A phenylalanine sits at the very end of the target sequence, completing a mostly hydrophobic Trp-Gly-Leu-Phe tail. The target was a MIP18 family-like domain-containing protein from Chloroflexota, possibly a single domain of it, and the binder was a nanobody.

Target: MEQVKTEDGLREALRAVIDPEIGMNVVELGLIRGIEIEPDRGHIIMIMTTPFCPYAPALLEQSRRTSQEYLGVPTTIEMGLEMWDPSMMEEGAADDWGLF

Starting nanobody: EVQLVESGGGLVQPGGSLRLSCAASGFTFSSGRMAWFRQAPGKEREGVSGIIWAIGFAYYADSVKGRFTISSDNAKNTVYLQMNSLRPEDTAVYYCARREPTDDPGTGEEAYDYWGKGTLVTVSS

In silico complex, binder last:
């Protein structure tokens, strides 16, 4: 019996991917902007918190790989065009703050 | 070598203001986090305010919100803590600390890699 793969399940898997610049995961930061799931492929649209993030190539590849492991099919990723803003963070991530 | 040097501490009356500075060197000044911690006599060190450098996101302990403001001047490699409406309970040694970029974040003071020597703030009549 095949496990159903969903957008929500994919987002949960991606919480393992940490933005080293911020120290928060890519989902709670709101960096995952688009998810396309098809029976034979997946595609992810992702942004960075800054336009010159030195960790961008590693974050993109780590996110792609993590998504592909969850989906079980070839998965691609592209950098989106949106400029990141703190309002894109998940509600509650900022409220809990574990900041210190 | 990372170095953090606090200054600006002193004696101030309740209701007064004071500005602390943390001169920083030895790292890329637009990465990781900087924070202010404080330790009052007989108490555990506690977080006061911090900034996530890359995005300029500032945060504060509830006890200082609305009274303290963290800021930075990247041209001077310096982080500031503006302390207004000071109270006797703000009396403490204030420390500047830096947290390097990491994909394995912790919480609290144990997550901070480098610390200054501290600067004493006394709020008293």
């Amino acid at each position: 019996m095949e496990q159903v793969k969903t957008e929500d399940g994919l987002r949960e898997a991606l919480r393992a991917v940490i933005d080293p610049e911020i120290g928060m995961n890519v989902v709670e930061l709101g960096l995952i902007r688009g998810i396309e799931i098809e029976p034979d492929r997946g595609h992810i649209i992702m942004i960075m918190t800054t336009p010159f993030c030195p960790y961008a190539p590693a974050l993109l590849e780590q996110s792609r790989r993590t998504s592909q492991e969850y989906l079980g099919v070839p998965t691609t990723i592209e950098m989106g065009l949106e400029m990141w803003d703190p309002s894109m963070m998940e509600e509650g991530a900022a409220d809990d703050w574990g900041l210190f | 070598e990372v170095q953090l040097v606090e200054s600006g501490g002193g004696l101030v009356q309740p209701g007064g203001s004071l500005r602390l500075s943390c001169a920083a060197s030895g790292f890329t000044f637009s990465s990781g986090r900087m924070a202010w911690f404080r330790q009052a006599p007989g108490k555990e060190r506690e977080g006061v305010s911090g900034i996530i450098w890359a995005i300029g996101f500032a945060y504060y302990a509830d006890s200082v919100k609305g009274r303290f403001t963290i800021s930075s001047d990247n041209a001077k490699n310096t982080v500031y803590l503006q302390m207004n409406s000071l109270r006797p309970e703000d009396t403490a040694v204030y420390y500047c600390a830096r947290r390097e970029p990491t994909d394995d974040p912790g919480t609290g003071e144990e997550a901070y890699d480098y610390w200054g020597k501290g600067t004493l703030v006394t709020v008293s009549s």

All structures and binding effects here came from computation, with nothing measured. Nanobody numbering runs sequentially along the chain rather than following an antibody scheme, and every substitution was in the nanobody.

## p.Gly32Asn

Gly32 in CDR1 grazed the target's Glu21. The substitution was predicted to weaken the complex, leaving the starting design ahead. No reliable pose emerged, perhaps because there was little room for a side chain beside Glu21.

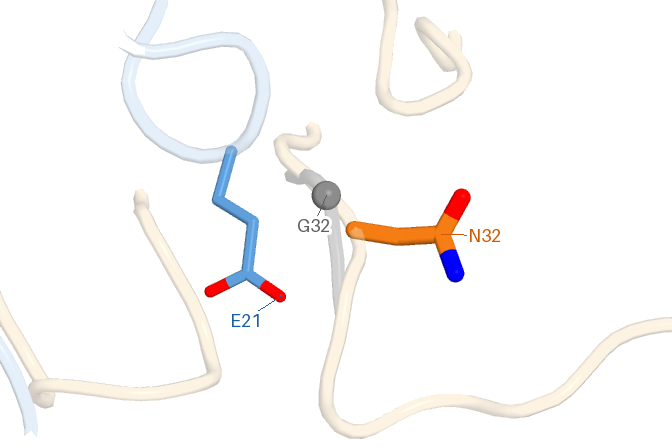
The p.Gly32Asn substitution beside Glu21, with the old side chain gray, the new one orange and target residues blue. The close-ups each come from a single predicted structure, whose polar contacts are dashed; the text counts only contacts that most of the models share.

## p.Ile52His

Ile52 in CDR2 rested against the target's Ile22. In this variant the modelled interaction was weaker, and the nanobody could not be placed with confidence. A polar ring may have been a poor replacement at a hydrophobic contact.

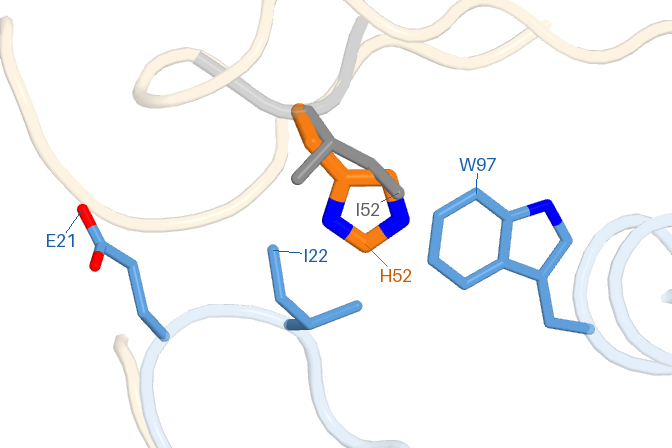
The p.Ile52His substitution with target Glu21, Ile22 and Trp97.

## p.Gly32Asp, p.Ala54Arg, p.Asp103Val, p.Pro105Phe

Gly32 and CDR2's Ala54 lay by the target's Glu21. In CDR3, Asp103 and Pro105 met target Ile18, with Pro105 also reaching Gly23. The combination seemed to hurt predicted binding and gave no dependable pose. Aspartate may have repelled Glu21, although no single substitution could be blamed.

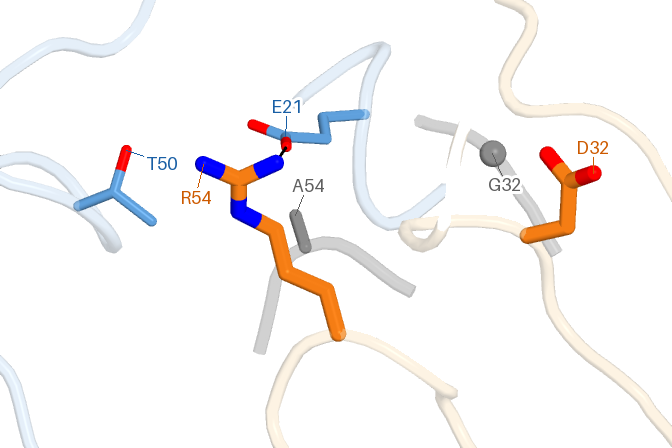
The p.Ala54Arg and p.Gly32Asp substitutions near target Glu21 and Thr50.

## p.Thr28Pro, p.Tyr59Trp, p.Thr102Val, p.Pro105Lys

Thr28 in CDR1 had no consistent partner. Tyr59 in CDR2 lay against the target's Leu99 and Phe100 and hydrogen-bonded to the Leu99 backbone. In CDR3, Thr102 shared a backbone hydrogen bond with target Pro20, while Pro105 met Ile18 and Gly23. Together the substitutions were predicted to strengthen the complex greatly, and all were carried forward.

The pose shifted. Trp59 spread across target Gly98, Leu99 and Phe100, Pro28 brushed target Tyr55, Val102 skimmed Ile18 and Gly23, and Lys105 made no lasting contact. The nanobody's Arg33 traded its hydrogen bonds to the Ile22 and Leu99 backbones for a salt bridge with target Asp96, and its Ile55 left Ile22. Target Glu21 gained packing from Ser31 and a backbone hydrogen bond with Gly32. The larger indole plausibly covered the tail better, but the credit belonged to the group.

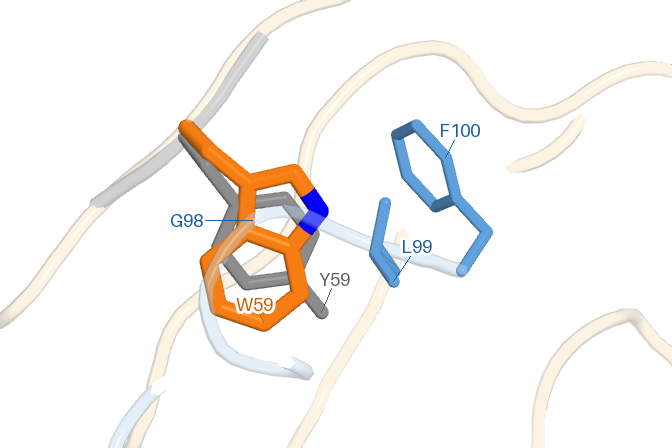
The p.Tyr59Trp substitution with target Gly98, Leu99 and Phe100, the old binder overlaid on the new pose.

## p.Trp59Tyr

This substitution restored tyrosine where Trp59 covered the target's Gly98, Leu99 and Phe100. The computed interaction was much weaker than in the best design so far, with no trustworthy pose. Tyrosine had served in the starting design, so the shifted arrangement apparently depended on tryptophan's broader surface.

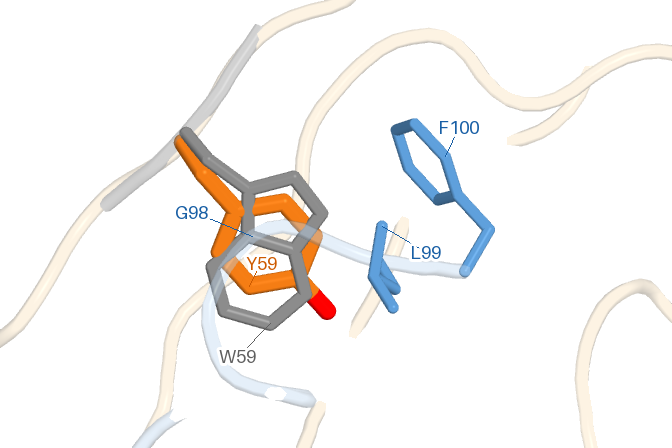
The p.Trp59Tyr variant overlaid on the earlier design's pose, with target Gly98, Leu99 and Phe100.

## p.Ile55Leu

Ile55 in CDR2 now nestled against the target's Trp84 and Trp97. Leucine seemed to hurt predicted binding badly, and the pose became uncertain. Because the two side chains share size and hydrophobicity, the position of the branch probably mattered against these rings.

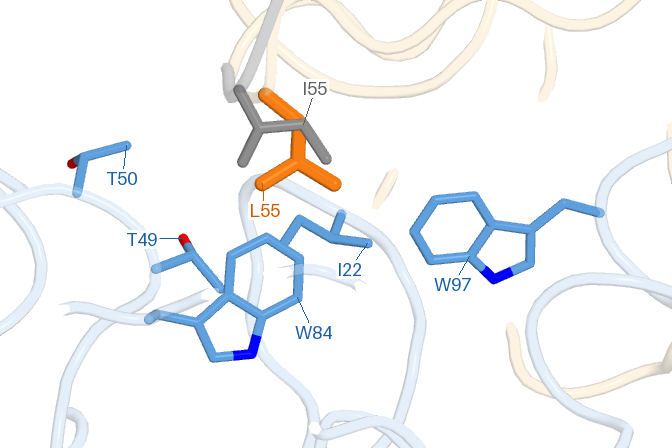
The p.Ile55Leu substitution among target Ile22, Thr49, Thr50, Trp84 and Trp97.

## p.Arg99Tyr

Arg99 in CDR3 made only glancing contact with the target's Asp96. Tyrosine was expected to weaken the complex severely and yielded no reliable pose. So light a contact hardly explained this, though losing a positive charge near the aspartate may have contributed.

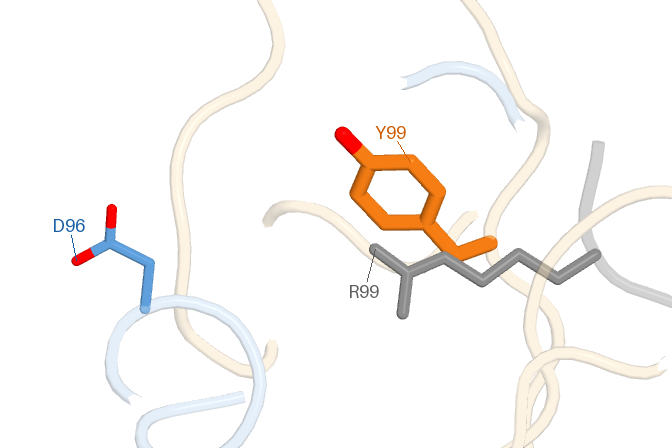
The p.Arg99Tyr substitution beside target Asp96.

## p.Ser30Asn, p.Arg33His, p.Ile55Tyr, p.Trp59Phe

In CDR1, Ser30 brushed the target's Glu21 and Arg33 paired with its Asp96. Ile55 met target Trp84 and Trp97, and Trp59 covered the tail. The modelled interaction was far weaker in this variant, which could not be placed convincingly. Positions 55 and 59 had already proved sensitive, and histidine was unlikely to keep the salt bridge, but their shares were inseparable.

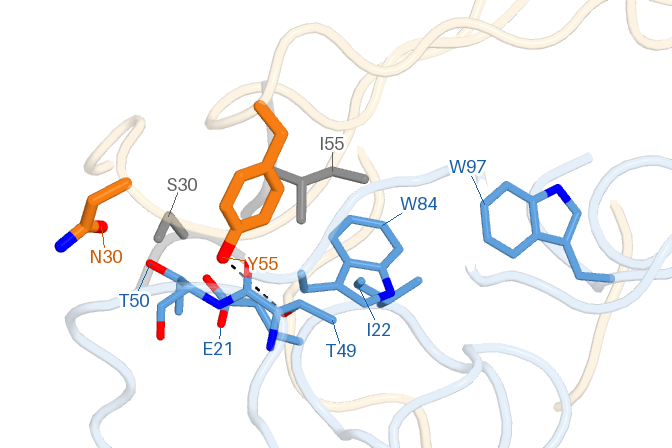
The p.Ile55Tyr and p.Ser30Asn substitutions with target Glu21, Ile22, Thr49, Thr50, Trp84 and Trp97.

## p.Ser31Trp, p.Ala54Tyr, p.Ile55Thr, p.Thr107Ile

Ser31 and Ala54 lay against the target's Glu21, Ile55 against its Trp84 and Trp97, and CDR3's Thr107 against its Leu99. The set appeared very damaging to predicted binding and left the pose unresolved. Large rings may have crowded Glu21, or threonine may have been too small and polar for the tryptophans.

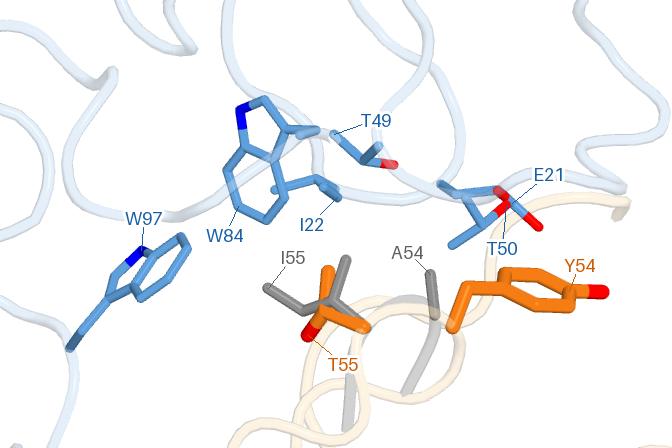
The variant containing p.Ile55Thr and p.Ala54Tyr overlaid on the earlier design's pose, with target Glu21, Ile22, Thr49, Thr50, Trp84 and Trp97.

## p.Ser30Arg

Ser30 only just reached the target's Glu21. Arginine was predicted to strengthen the complex and was kept. It lay along Glu21, formed a salt bridge with it and hydrogen-bonded to target Thr50, suggesting that both reach and charge helped. Elsewhere, the nanobody's Lys105 hydrogen-bonded to the target's Ala93 backbone, and its Asp103 gained a backbone hydrogen bond with Gly23 while approaching the similarly charged target Glu28.

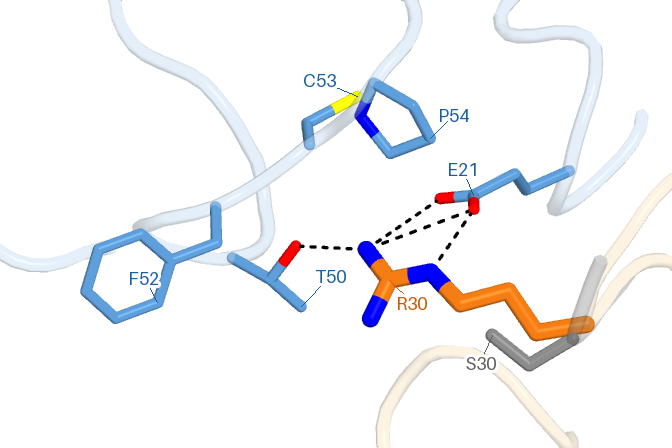
The p.Ser30Arg substitution with target Glu21, Thr50, Phe52, Cys53 and Pro54.

## p.Gly108Ala

Gly108 in CDR3 shared a backbone hydrogen bond with the target's Phe100. With alanine, the computed interaction was weaker than in the best design so far. That bond survived, but those from Asp103 to target Gly23 and from Lys105 to target Ala93 disappeared. The added methyl may have disturbed the loop's shape.

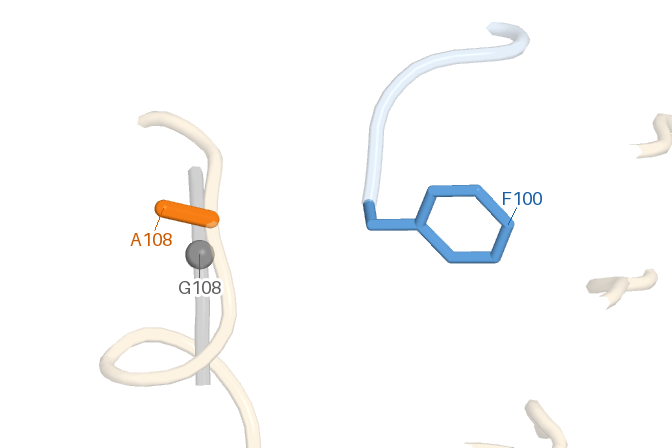
The p.Gly108Ala substitution beside target Phe100.

## p.Arg30Lys, p.Ile52Tyr, p.Phe57Arg, p.Pro101Leu

Arg30 engaged the target's Glu21 and Thr50, CDR2's Ile52 and Phe57 leaned on its Trp97, and CDR3's Pro101 met its Ile22. These substitutions seemed to hurt predicted binding greatly, and no credible pose remained. Disrupting the hydrophobic surface around Trp97 was one possible cause, but no substitution was isolated.

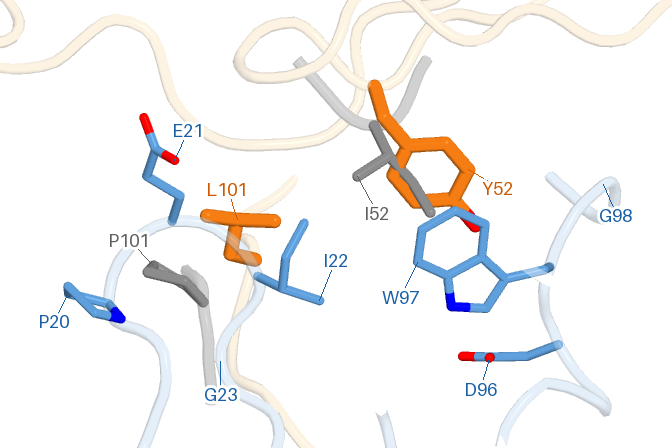
The p.Pro101Leu and p.Ile52Tyr substitutions with target Pro20, Glu21, Ile22, Gly23, Asp96, Trp97 and Gly98.

## p.Asp103Pro

Asp103 had a backbone hydrogen bond with the target's Gly23 but sat near the acidic target Glu28. Proline was expected to strengthen the complex, and this variant became the best design so far. Pro103 settled against target Ile18, and Pro101 against target Pro20. A compact ring without the unfavorable charge apparently outweighed losing the Gly23 bond, Ser31's packing on Glu21 and Lys105's bond to Ala93.

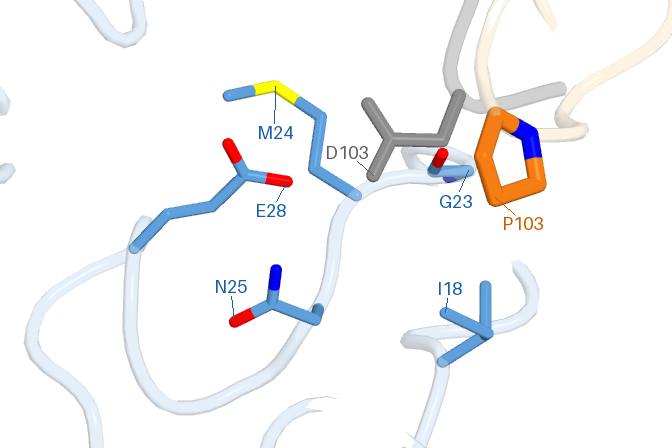
The p.Asp103Pro substitution with target Ile18, Gly23, Met24, Asn25 and Glu28.

## p.Pro103Phe

Pro103 rested on the target's Ile18. In the phenylalanine variant, the modelled interaction was much weaker. Phe103 met target Pro20 instead, and the nanobody's Tyr112 reached Phe100, but its Phe29 lost a backbone hydrogen bond to target Tyr55 and Arg30 lost its packing on Glu21. Being uncharged was evidently insufficient, and proline's size or rigidity probably mattered too.

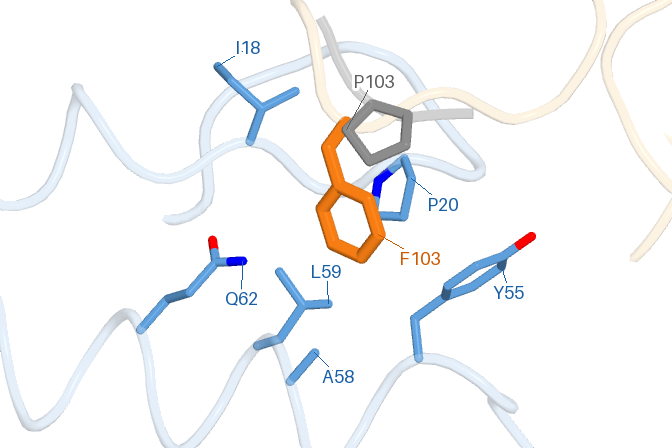
The p.Pro103Phe substitution with target Ile18, Pro20, Tyr55, Ala58, Leu59 and Gln62, the old binder overlaid on the new pose.

## p.Thr107Ala

Thr107 lay against the target's Leu99. Alanine seemed to make little difference to predicted binding, and threonine was retained. Ala107 only skimmed target Leu99 and Phe100, suggesting that close packing here contributed little.

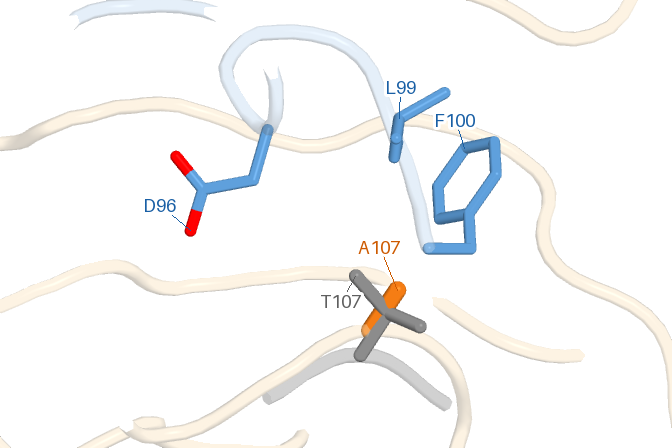
The p.Thr107Ala substitution with target Asp96, Leu99 and Phe100.

## p.Ile52Val

Ile52 pressed against the target's Trp97. Valine was predicted to weaken the complex and was not adopted. It still met Trp97 but, being a carbon smaller, probably filled the space less well.

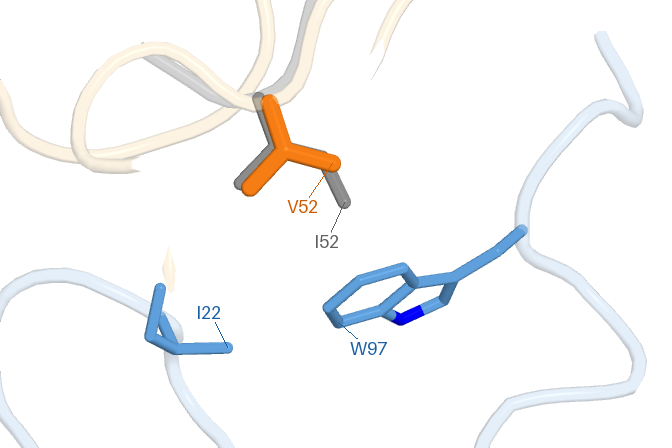
The p.Ile52Val substitution with target Ile22 and Trp97.

## What the predictions favored

The best design overall carried p.Thr28Pro, p.Ser30Arg, p.Tyr59Trp, p.Thr102Val, p.Asp103Pro and p.Pro105Lys. It had a confidently modelled interface and was predicted to bind far better than the start.

Final nanobody: EVQLVESGGGLVQPGGSLRLSCAASGFPFRSGRMAWFRQAPGKEREGVSGIIWAIGFAWYADSVKGRFTISSDNAKNTVYLQMNSLRPEDTAVYYCARREPVPDKGTGEEAYDYWGKGTLVTVSS

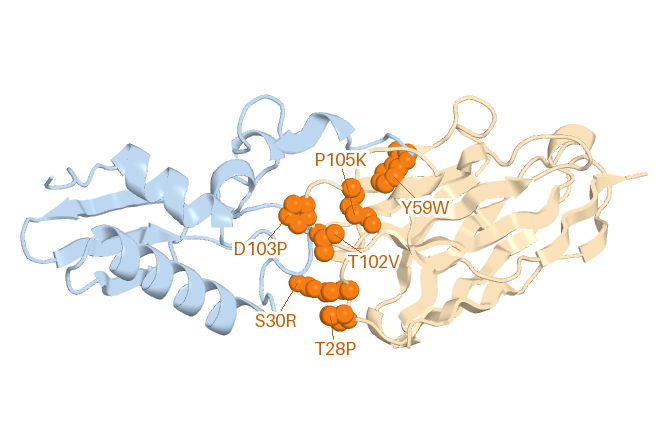
The final complex, with the target pale blue, the binder pale orange and side chains that differ from the start as orange spheres.

The predictions favored closely fitted hydrophobic side chains on the target's tail. The nanobody's Trp59 covered Gly98, Leu99 and Phe100, with framework Phe37 also meeting Phe100. Its Ile52, Ile55 and Phe57 gathered around target Trp97, with Ile55 also reaching Trp84.

Positive charge suited the target's acidic residues: Arg30 paired with Glu21, while Arg33 and Arg99 formed salt bridges with Asp96. Compact prolines at nanobody positions 101 and 103 met target Pro20 and Ile18. Glycine was preferred at 32 and 108, where the backbone bonded to target Glu21 and Phe100, respectively, whereas position 107 tolerated alanine.

The models argued against aspartate or a bulky aromatic at nanobody position 103, replacing Arg99 with tyrosine, and even conservative changes to the hydrophobic core of the interface, such as valine at 52, leucine at 55 or tyrosine at 59.